# Tuning an antibody Fv against a glutaredoxin

The target, glutaredoxin from Campanilevirus: MITIMSKEGCPYCERAIKISEIRGVNHLVLKLGSDFSREEMIAKAPKGHETFPLILDHKDQPIGGFKEYSEWLVNGGK

The starting Fv, with VH and VL each numbered sequentially: VH: EVQLQQSGPELVKPGASVKMSCKASGYSLTNSHIHWVKQKPGQGLEWIGYIYPGDGDTKYNEKFKGKATLTSDKSSSTAYMELSSLTSEDSAVYYCARLSKEEYWGQGTLVTVSA VL: DIVMTQSPATLSVTPGDRVSLSCRASQSIVKQVHWYRQKSHESPRLLIKYADFLESGIPSRFSGSGSGSDFTLSINSVEPEDVGVYYCQNVLGFPLTFGSGTKLEIK

Here is the predicted structure of the unmutated complex.
């Protein structure tokens, strides 16, 4: 199960969620504020990644943002 | 600098098999998927499948199952595709590509199947 | 399989023209489409990722748009070096199908 760290009003977050639904990827959506702080997101992110979404793999390791997630999907989830 | 260097052209007879290579340099082969793409002369592109050389995992377009076999050799940093039971429909240029953060394509291998 | 339909099949233009190339997916692929240009006797070259991300090193005259099943590649002022065949590619799911291509040529 992958994790999508999202915020309200985030088009790339919505896109990542929608492609996960269509692809049938088991995923958990967390929301900024209610589920985590910005500092917590930055701490889990690759160096220099401060934008939304942040997507984590099944081992809670960062995949990256929307582009990195899209690439991960076309490469068999690796 | 990342490069994908493909083997040279092949002229083969119907019913035979051919194995072509895609040698990677400038990165570790085991860290990226290698995708394969077919292009018949004067025609468009068809995705064949990929291999992840780190663990040998493959995925095939159903159209090419039984036709194409993808393998790799970590020690030589080389990915391979074998085409079996060749017919004239297999005459094409075959590309290997790394479809990752930075995209790289090999120069193509021309396969000509002729009686 | 997701079918990618490109139109027109051939487009003849004059340098400086603004052009738009169409790509339609047989089902929604959100924005998961790549665009390539292939010049004669060359490998395909990636121009646009995920509908609207311009690849590094590609001139700013190229742009992409669309969502769902309808996508457009635009060249706002065609140059002679832009001749070639343009392909869209489904990158939502497997197989990673390509369109049949649009050939761009100079009059």
């Amino acid at each position: 199960m992958i994790t999508i760290m999202s915020k309200e009003g985030c088009p790339y977050c919505e896109r990542a969620i929608k492609i996960s639904e269509i692809r049938g990827v088991n995923h958990l959506v967390l929301k900024l504020g209610s589920d985590f702080s910005r500092e917590e997101m930055i701490a889990k992110a690759p160096k220099g990644h401060e934008t939304f979404p942040l997507i984590l793999d099944h081992k809670d390791q960062p995949i990256g943002g929307f582009k990195e997630y899209s690439e991960w999907l076309v490469n068999g989830g690796k | 600098e990342v490069q994908l260097q493909q083997s040279g052209p092949e002229l083969v007879k119907p019913g035979a098999s051919v194995k072509m290579s895609c040698k990677a340099s400038g990165y570790s082969l085991t860290n990226s998927h290698i995708h394969w793409v077919k292009q018949k002369p004067g025609q468009g592109l068809e995705w064949i499948g990929y291999i992840y050389p780190g663990d040998g995992d493959t995925k095939y377009n159903e159209k090419f199952k039984g036709k194409a076999t993808l393998t790799s050799d970590k020690s030589s940093s080389t990915a391979y595709m074998e085409l079996s039971s060749l017919t004239s429909e297999d005459s094409a240029v075959y590309y290997c590509a790394r479809l990752s953060k930075e995209e790289y394509w090999g120069q193509g291998t021309l396969v000509t199947v002729s009686a | 399989d997701i079918v990618m339909t490109q139109s027109p099949a051939t487009l003849s233009v004059t340098p400086g023209d603004r052009v738009s190339l169409s790509c339609r997916a047989s089902q929604s692929i959100v924005k998961q489409v790549h665009w390539y240009r292939q010049k004669s006797h060359e490998s395909p070259r990636l121009l646009i990722k995920y509908a609207d991300f311009l690849e590094s090193g590609i001139p700013s005259r190229f742009s992409g748009s669309g969502s769902g099943s309808d996508f457009t590649l635009s060249i706002n002022s065609v140059e002679p070096e832009d001749v070639g065949v343009y392909y869209c590619q489904n990158v939502l799911g497997f197989p990673l199908t390509f369109g049949s291509g649009t050939k761009l040529e100079i009059k």

All structures and binding changes here are computed rather than measured, and reflect how a structure prediction model rates each variant's interface.

## Variant 1

VH gets phenylalanine in place of His35, arginine in place of Tyr52 and isoleucine in place of Ser100; VL gets valine in place of Leu92. The VH originals contact target Asn75, Lys78 and, faintly, Glu71, respectively; VL Leu92 rests against target Ile19 and Arg23.

The predicted verdict is greatly reduced binding, so the starting design remains the incumbent. No reliable pose emerges to explain why.

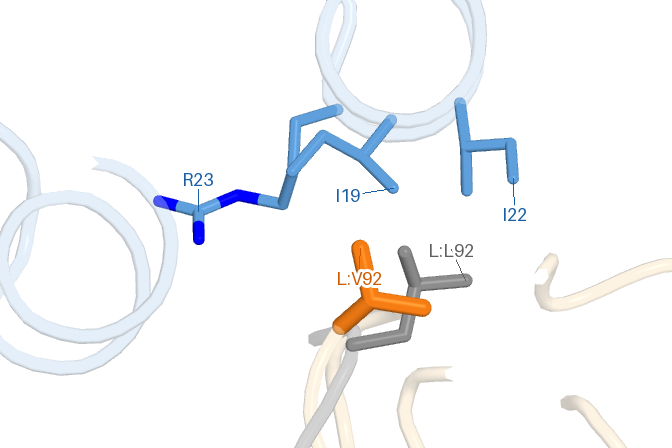
Valine (orange) in place of VL Leu92 (gray), with target Ile19, Ile22 and Arg23 (blue). Here and below, any dashes link polar atoms that lie close in one sampled model; a bond that most other predictions lack is treated as absent in the text.

## Variant 2

VH gets glutamate in place of Asp57, which salt-bridges target Lys78, and tyrosine in place of Lys101, whose backbone hydrogen-bonds to target Glu71.

In predicted binding, this variant is inferior to the incumbent. Its pose is uncertain, though the longer acid might fit the salt bridge poorly.

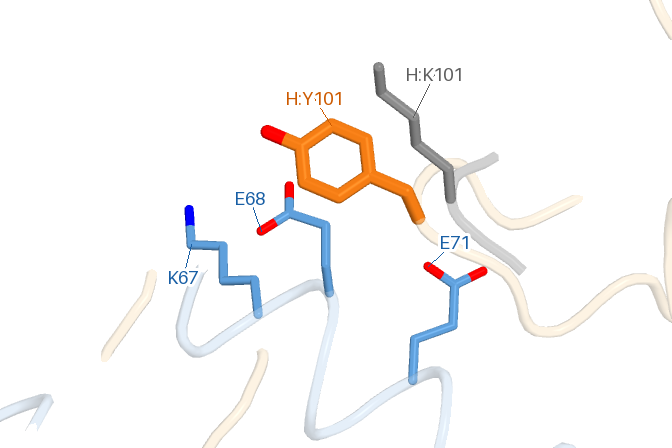
Tyrosine in place of VH Lys101, with target Lys67, Glu68 and Glu71.

## Variant 3

VL gets valine in place of Gln32, which touches target Ile19 and hydrogen-bonds to Ser70, and tryptophan in place of Val91, which grazes target Val74.

Should both mutations be made, recognition is expected to deteriorate sharply. Without a dependable pose, crowding and a lost hydrogen bond are only possibilities.

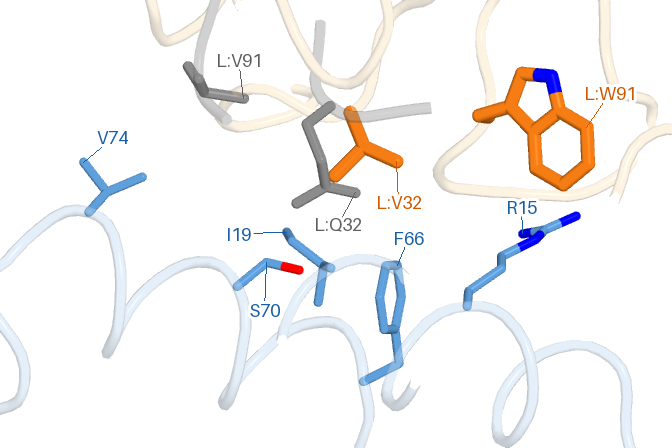
Valine and tryptophan in place of VL Gln32 and Val91, with target Ile19, Ser70 and Val74.

## Variant 4

VH gets asparagine in place of Asp57, a partner of target Lys78. VL gets serine in place of Gly93, histidine in place of Phe94 and glycine in place of Leu96. The first VL original brushes target Arg23; the others cover Val74.

The computed verdict is reduced binding. The pose is unresolved, but losing both charge and hydrophobic surface is plausibly costly.

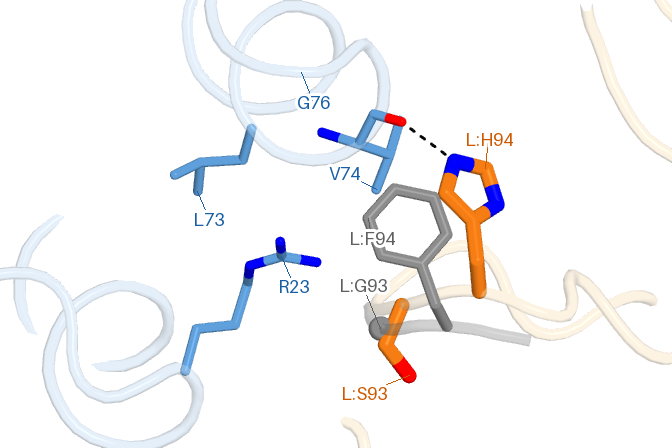
Serine and histidine in place of VL Gly93 and Phe94, with target Arg23 and Val74.

## Variant 5

VH gets glutamine in place of His33, asparagine in place of Asp57 and alanine in place of Ser100; together, the originals contact target Asn75 and Lys78 and graze Glu71. VL gets lysine in place of Phe53, which lies against target Tyr12, Phe66 and Lys67.

For modelled binding, the result is far inferior to the incumbent. Its placement is uncertain, though lysine may suit that aromatic, positively charged patch badly.

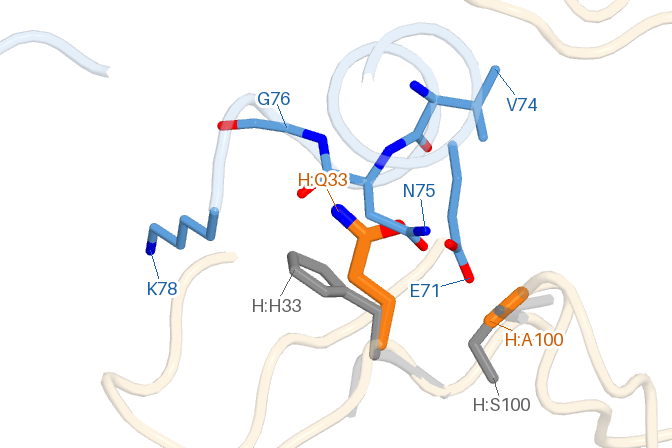
Glutamine and alanine in place of VH His33 and Ser100, overlaid on the earlier pose, with target Glu71, Asn75 and Lys78.

## Variant 6

VH gets threonine in place of Tyr50, which touches target Asn75 and Gly76, and arginine in place of Lys101, backbone-bonded to target Glu71. VL gets valine in place of Phe53 and alanine in place of Leu92, at the target's Tyr12 and Ile19 patches respectively.

With these mutations, recognition is predicted to deteriorate greatly. No convincing pose results; the smaller side chains may leave gaps.

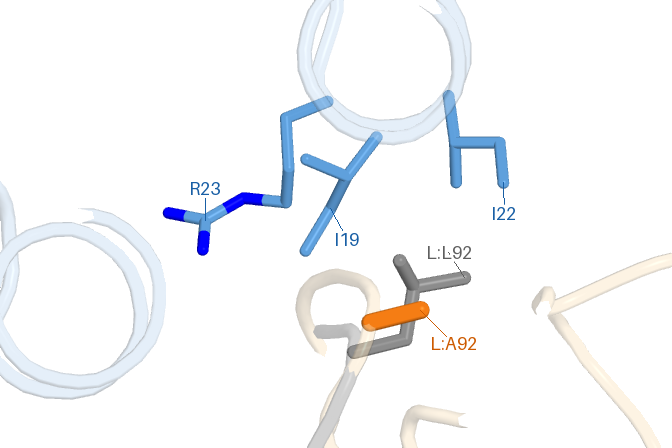
Alanine in place of VL Leu92, with target Ile19, Ile22 and Arg23.

## Variant 7

VH gets lysine in place of Ser100, which grazes target Glu71. VL gets glutamine in place of Lys31, which presses against the like-charged target Arg15.

The predicted verdict is improved binding, and this becomes the incumbent. VL Gln31 hydrogen-bonds to target Arg15 and reaches Phe66, while VH Lys100 only skims target Glu71. Trading repulsion for a hydrogen bond probably helps, although neither mutation is tested alone.

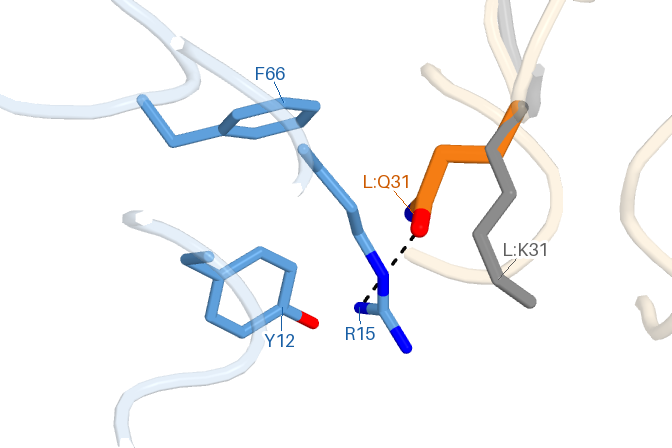
Glutamine in place of VL Lys31, with target Tyr12, Arg15 and Phe66.

## Variant 8

VH gets arginine in place of both His33, which contacts target Asn75 and Lys78, and Tyr50, now just brushing target Val74 and Gly76. VL gets glutamine in place of Phe53, on the target's Tyr12 patch, and tyrosine in place of Phe94, on target Val74.

In expected binding, this is far inferior to the incumbent. The pose is unreliable, but the arginines might repel target Lys78.

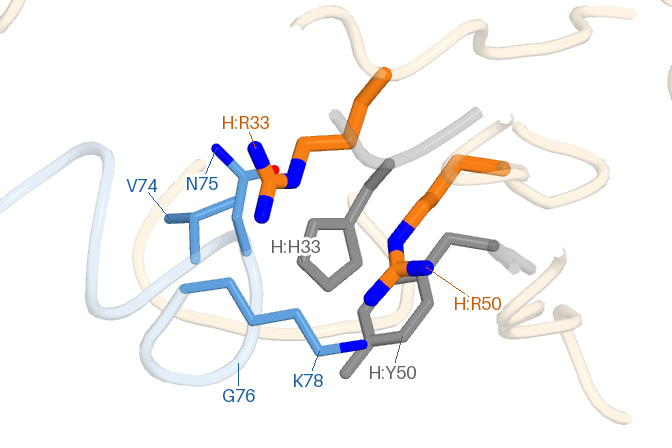
Arginines in place of VH His33 and Tyr50, with target Asn75, Gly76 and Lys78.

## Variant 9

VH gets tyrosine in place of His33, bonded to target Asn75, and aspartate in place of Lys100, near target Glu71. VL gets phenylalanine in place of Gln31, bonded to target Arg15, and leucine in place of Gly93, near target Arg23.

Should these be made, modelled recognition deteriorates. VH Tyr33 retains the hydrogen bond, and VL Leu93 meets target Ile22 and Arg23. However, VL Phe31 cannot hydrogen-bond to target Arg15, and VH Asp100 approaches another acid, which may outweigh the added packing.

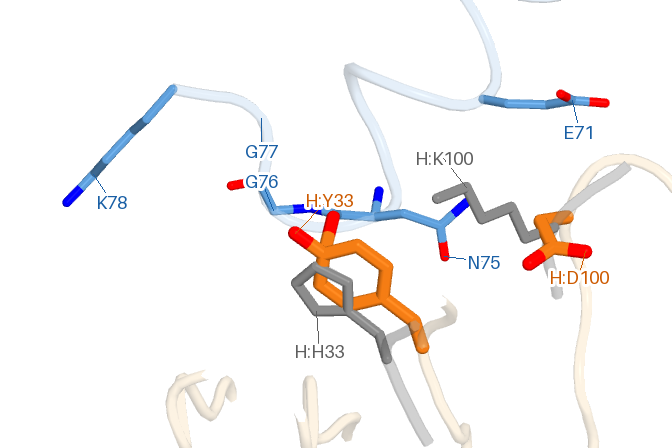
Tyrosine and aspartate in place of VH His33 and Lys100, with target Glu71, Asn75 and Gly76.

## Variant 10

VL gets aspartate in place of Val30, which touches target Arg15, Lys18 and Ile19, and tyrosine in place of Gly93, near target Arg23.

The computed verdict is reduced binding, even though the aspartate salt-bridges target Lys18 and the tyrosine reaches target Ile22. Stripping water from a charge beside target Ile19 may cost more than the bridge returns.

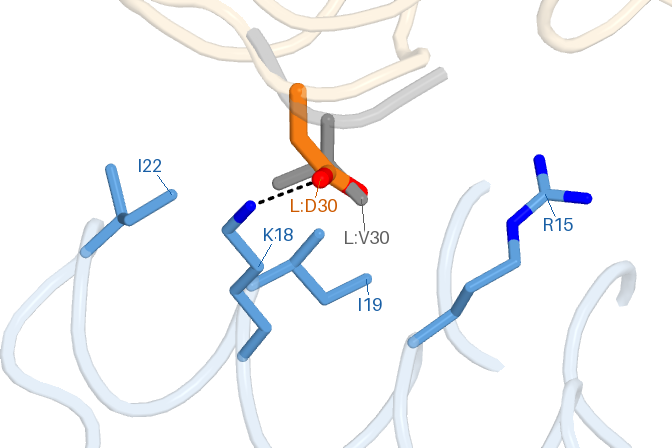
Aspartate in place of VL Val30, with target Arg15, Lys18 and Ile19.

## Variant 11

VH gets leucine in place of His33, bonded to target Asn75. VL gets methionine in place of Ser28, tryptophan in place of Gln32 and glutamine in place of Phe53; the originals respectively graze target Ile22, bond to Ser70 and cover the Tyr12 patch.

Predicted binding is far inferior to the incumbent's. No trustworthy pose appears, so lost hydrogen bonds and aromatic packing remain guesses.

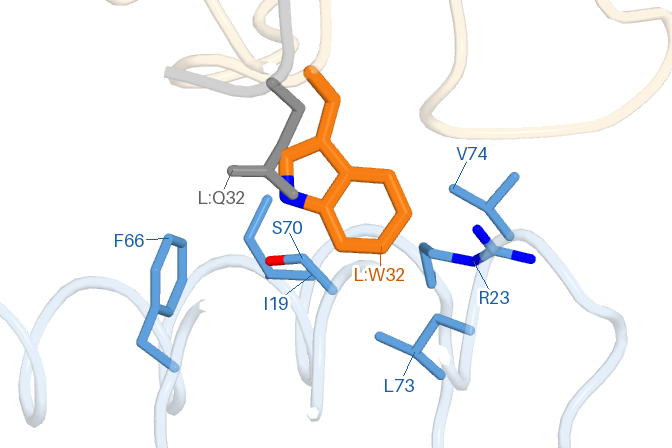
Tryptophan in place of VL Gln32, with target Ile19, Phe66 and Ser70.

## Variant 12

VH gets arginine in place of His35, which hydrogen-bonds to target Asn75. VL gets glutamine in place of Gly93, near target Arg23.

With both mutations, recognition is expected to continue essentially unaltered, and the incumbent stays. Both new residues make only glancing contact, and VH positions 35 and 99 lose their hydrogen bonds to target Asn75. The contacts do not explain this tolerance.

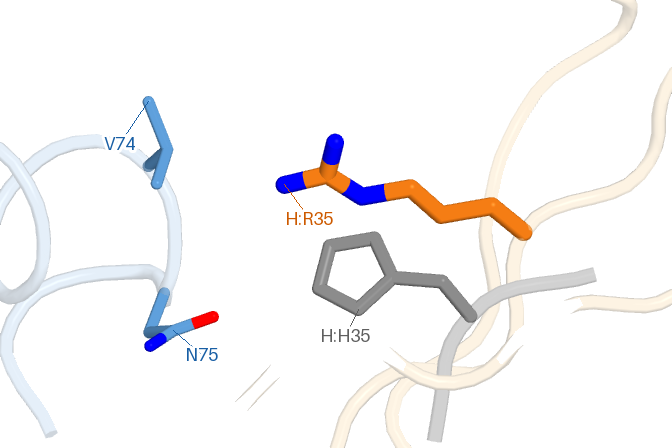
Arginine in place of VH His35, with target Val74 and Asn75.

## Variant 13

VH gets phenylalanine in place of Tyr50, which skims target Val74 and Gly76. VL gets leucine in place of Gly93, which skims target Arg23.

The predicted verdict is greatly improved binding, giving a new incumbent. VH Phe50 settles against target Asn75 and Gly76, and VL Leu93 against target Ile22 and Arg23. Shedding the hydroxyl may let the ring sit closer, while leucine fills space that glycine leaves empty. The same leucine appears in variant 9, so it guarantees no gain.

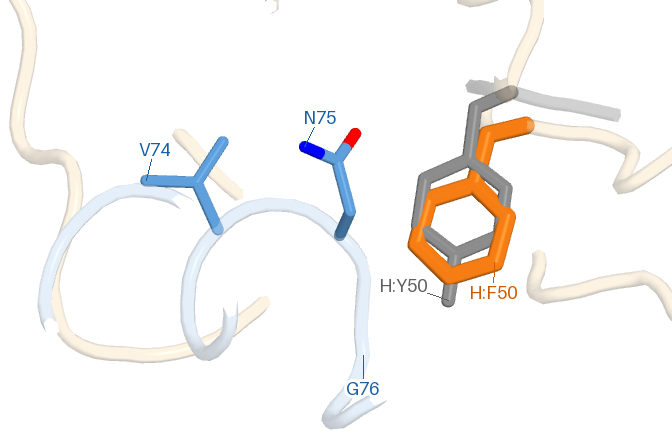
Phenylalanine in place of VH Tyr50, with target Val74, Asn75 and Gly76.

## Variant 14

VH gets phenylalanine in place of Leu99, backbone-bonded to target Asn75, and proline in place of Glu102, which lacks lasting target contact. VL gets glycine in place of Ser28, near target Ile22, and tryptophan in place of Tyr50, which touches target Lys67 and Ser70 and hydrogen-bonds to Glu71's backbone.

In modelled binding, this variant is superior to the incumbent and replaces it. VL Trp50 trades that hydrogen bond for packing that extends over target Glu71 and Val74. VH Phe99 keeps its backbone bond and also reaches target Val74. Burying this valine may explain the gain, though no mutation is isolated.

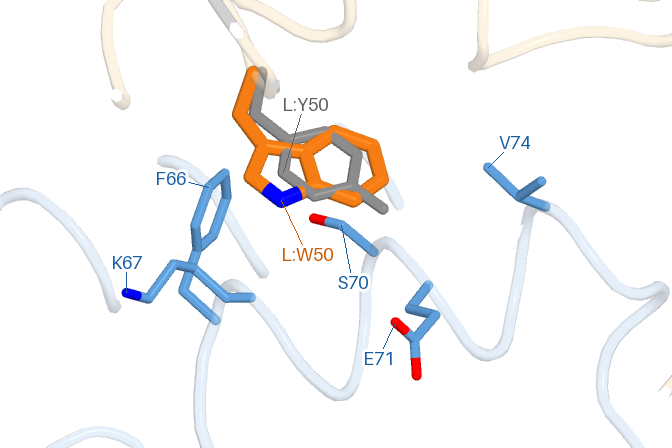
Tryptophan in place of VL Tyr50, with target Lys67, Ser70, Glu71 and Val74.

## Variant 15

VH gets glycine in place of Phe50 and tryptophan in place of Phe99; these rings together cover target Val74 through Gly76. VL gets isoleucine in place of Val30, on the target's Ile19 patch, and lysine in place of Phe53, on target Tyr12 and Lys67.

Should these be made, predicted recognition deteriorates steeply. VL Ile30 adds contact with target Ile22 and VL Lys53 hydrogen-bonds to target Tyr12, but VH Gly50 disengages, and neither VH Trp99 nor VL Trp50 covers target Val74. Lost packing probably dominates.

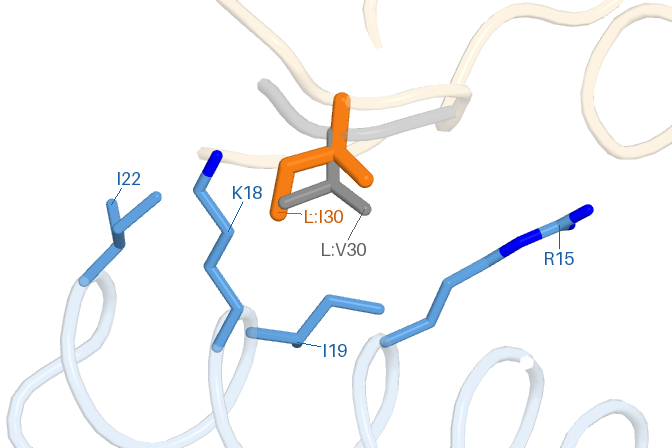
Isoleucine in place of VL Val30, with target Lys18, Ile19 and Ile22.

## Variant 16

VH gets leucine in place of His33, bonded to target Asn75. VL gets lysine in place of Gln32, leucine in place of Trp50 and aspartate in place of Leu92. These VL originals span the target's helical surfaces around Ile19 and Ser70.

The computed verdict is greatly reduced binding. The pose is unsettled, but charges beside target Ile19 and a missing aromatic ring are plausible liabilities.

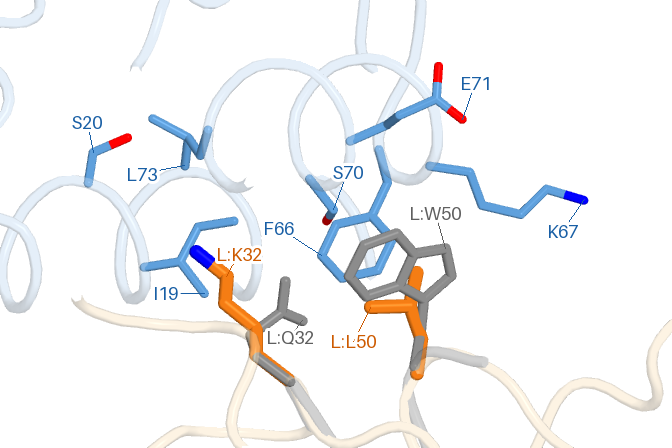
Lysine and leucine in place of VL Gln32 and Trp50, overlaid on the earlier pose, with target Ile19, Lys67 and Ser70.

## Variant 17

VH gets aspartate in place of His35, which touches target Val74 and hydrogen-bonds to Asn75. VL gets tyrosine in place of Phe94, which rests on target Arg23, Val74 and Gly76.

In expected binding, the pair is far inferior to the incumbent. VH Asp35 makes no lasting contact, VL Tyr94 merely grazes the target, and VH Phe50 and Phe99 lose their hold on target Asn75. Added polarity may unsettle this closely packed region.

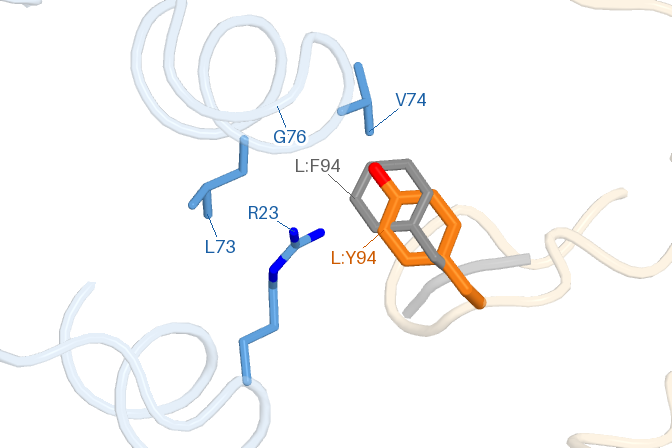
Tyrosine in place of VL Phe94, with target Arg23, Val74 and Gly76.

## The final design

Variant 14 is the best overall, with a confidently modelled interface and far better predicted binding than the start. It carries VH Phe50, Phe99, Lys100 and Pro102, and VL Gly28, Gln31, Trp50 and Leu93.

Its sequence: VH: EVQLQQSGPELVKPGASVKMSCKASGYSLTNSHIHWVKQKPGQGLEWIGFIYPGDGDTKYNEKFKGKATLTSDKSSSTAYMELSSLTSEDSAVYYCARFKKPEYWGQGTLVTVSA VL: DIVMTQSPATLSVTPGDRVSLSCRASQGIVQQVHWYRQKSHESPRLLIKWADFLESGIPSRFSGSGSGSDFTLSINSVEPEDVGVYYCQNVLLFPLTFGSGTKLEIK

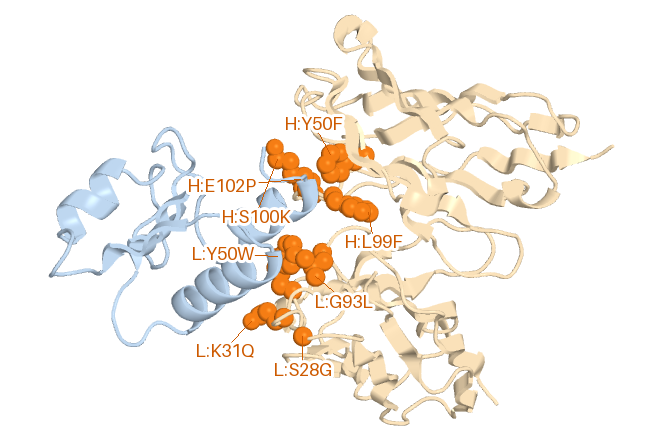
The final complex, with the target pale blue, the binder pale orange and side chains that differ from the start as orange spheres.

## What this target wants

The predictions favor aromatic cover from target Lys67 to Gly76, supplied by VH Phe50 and Phe99 and by VL Trp50, Phe53 and Phe94. Around target Ile19, Ile22 and Arg23, they favor the aliphatic VL Val30, Leu92 and Leu93.

The preferred polar pairings are VL Gln31 with target Arg15, VL Gln32 with target Ser70, VH Asp55 and Asp57 with target Lys78, and VH His33 and His35 with target Asn75, although one variant tolerates arginine at VH position 35.

They argue against positive charge facing target Arg15, charges beside target Ile19, and smaller or more polar replacements for the phenylalanines and tryptophan above. Every variant replacing VL Gln32, Phe53 or Leu92 is predicted to bind far worse. Because the mutations always come in groups, each of these preferences remains an inference.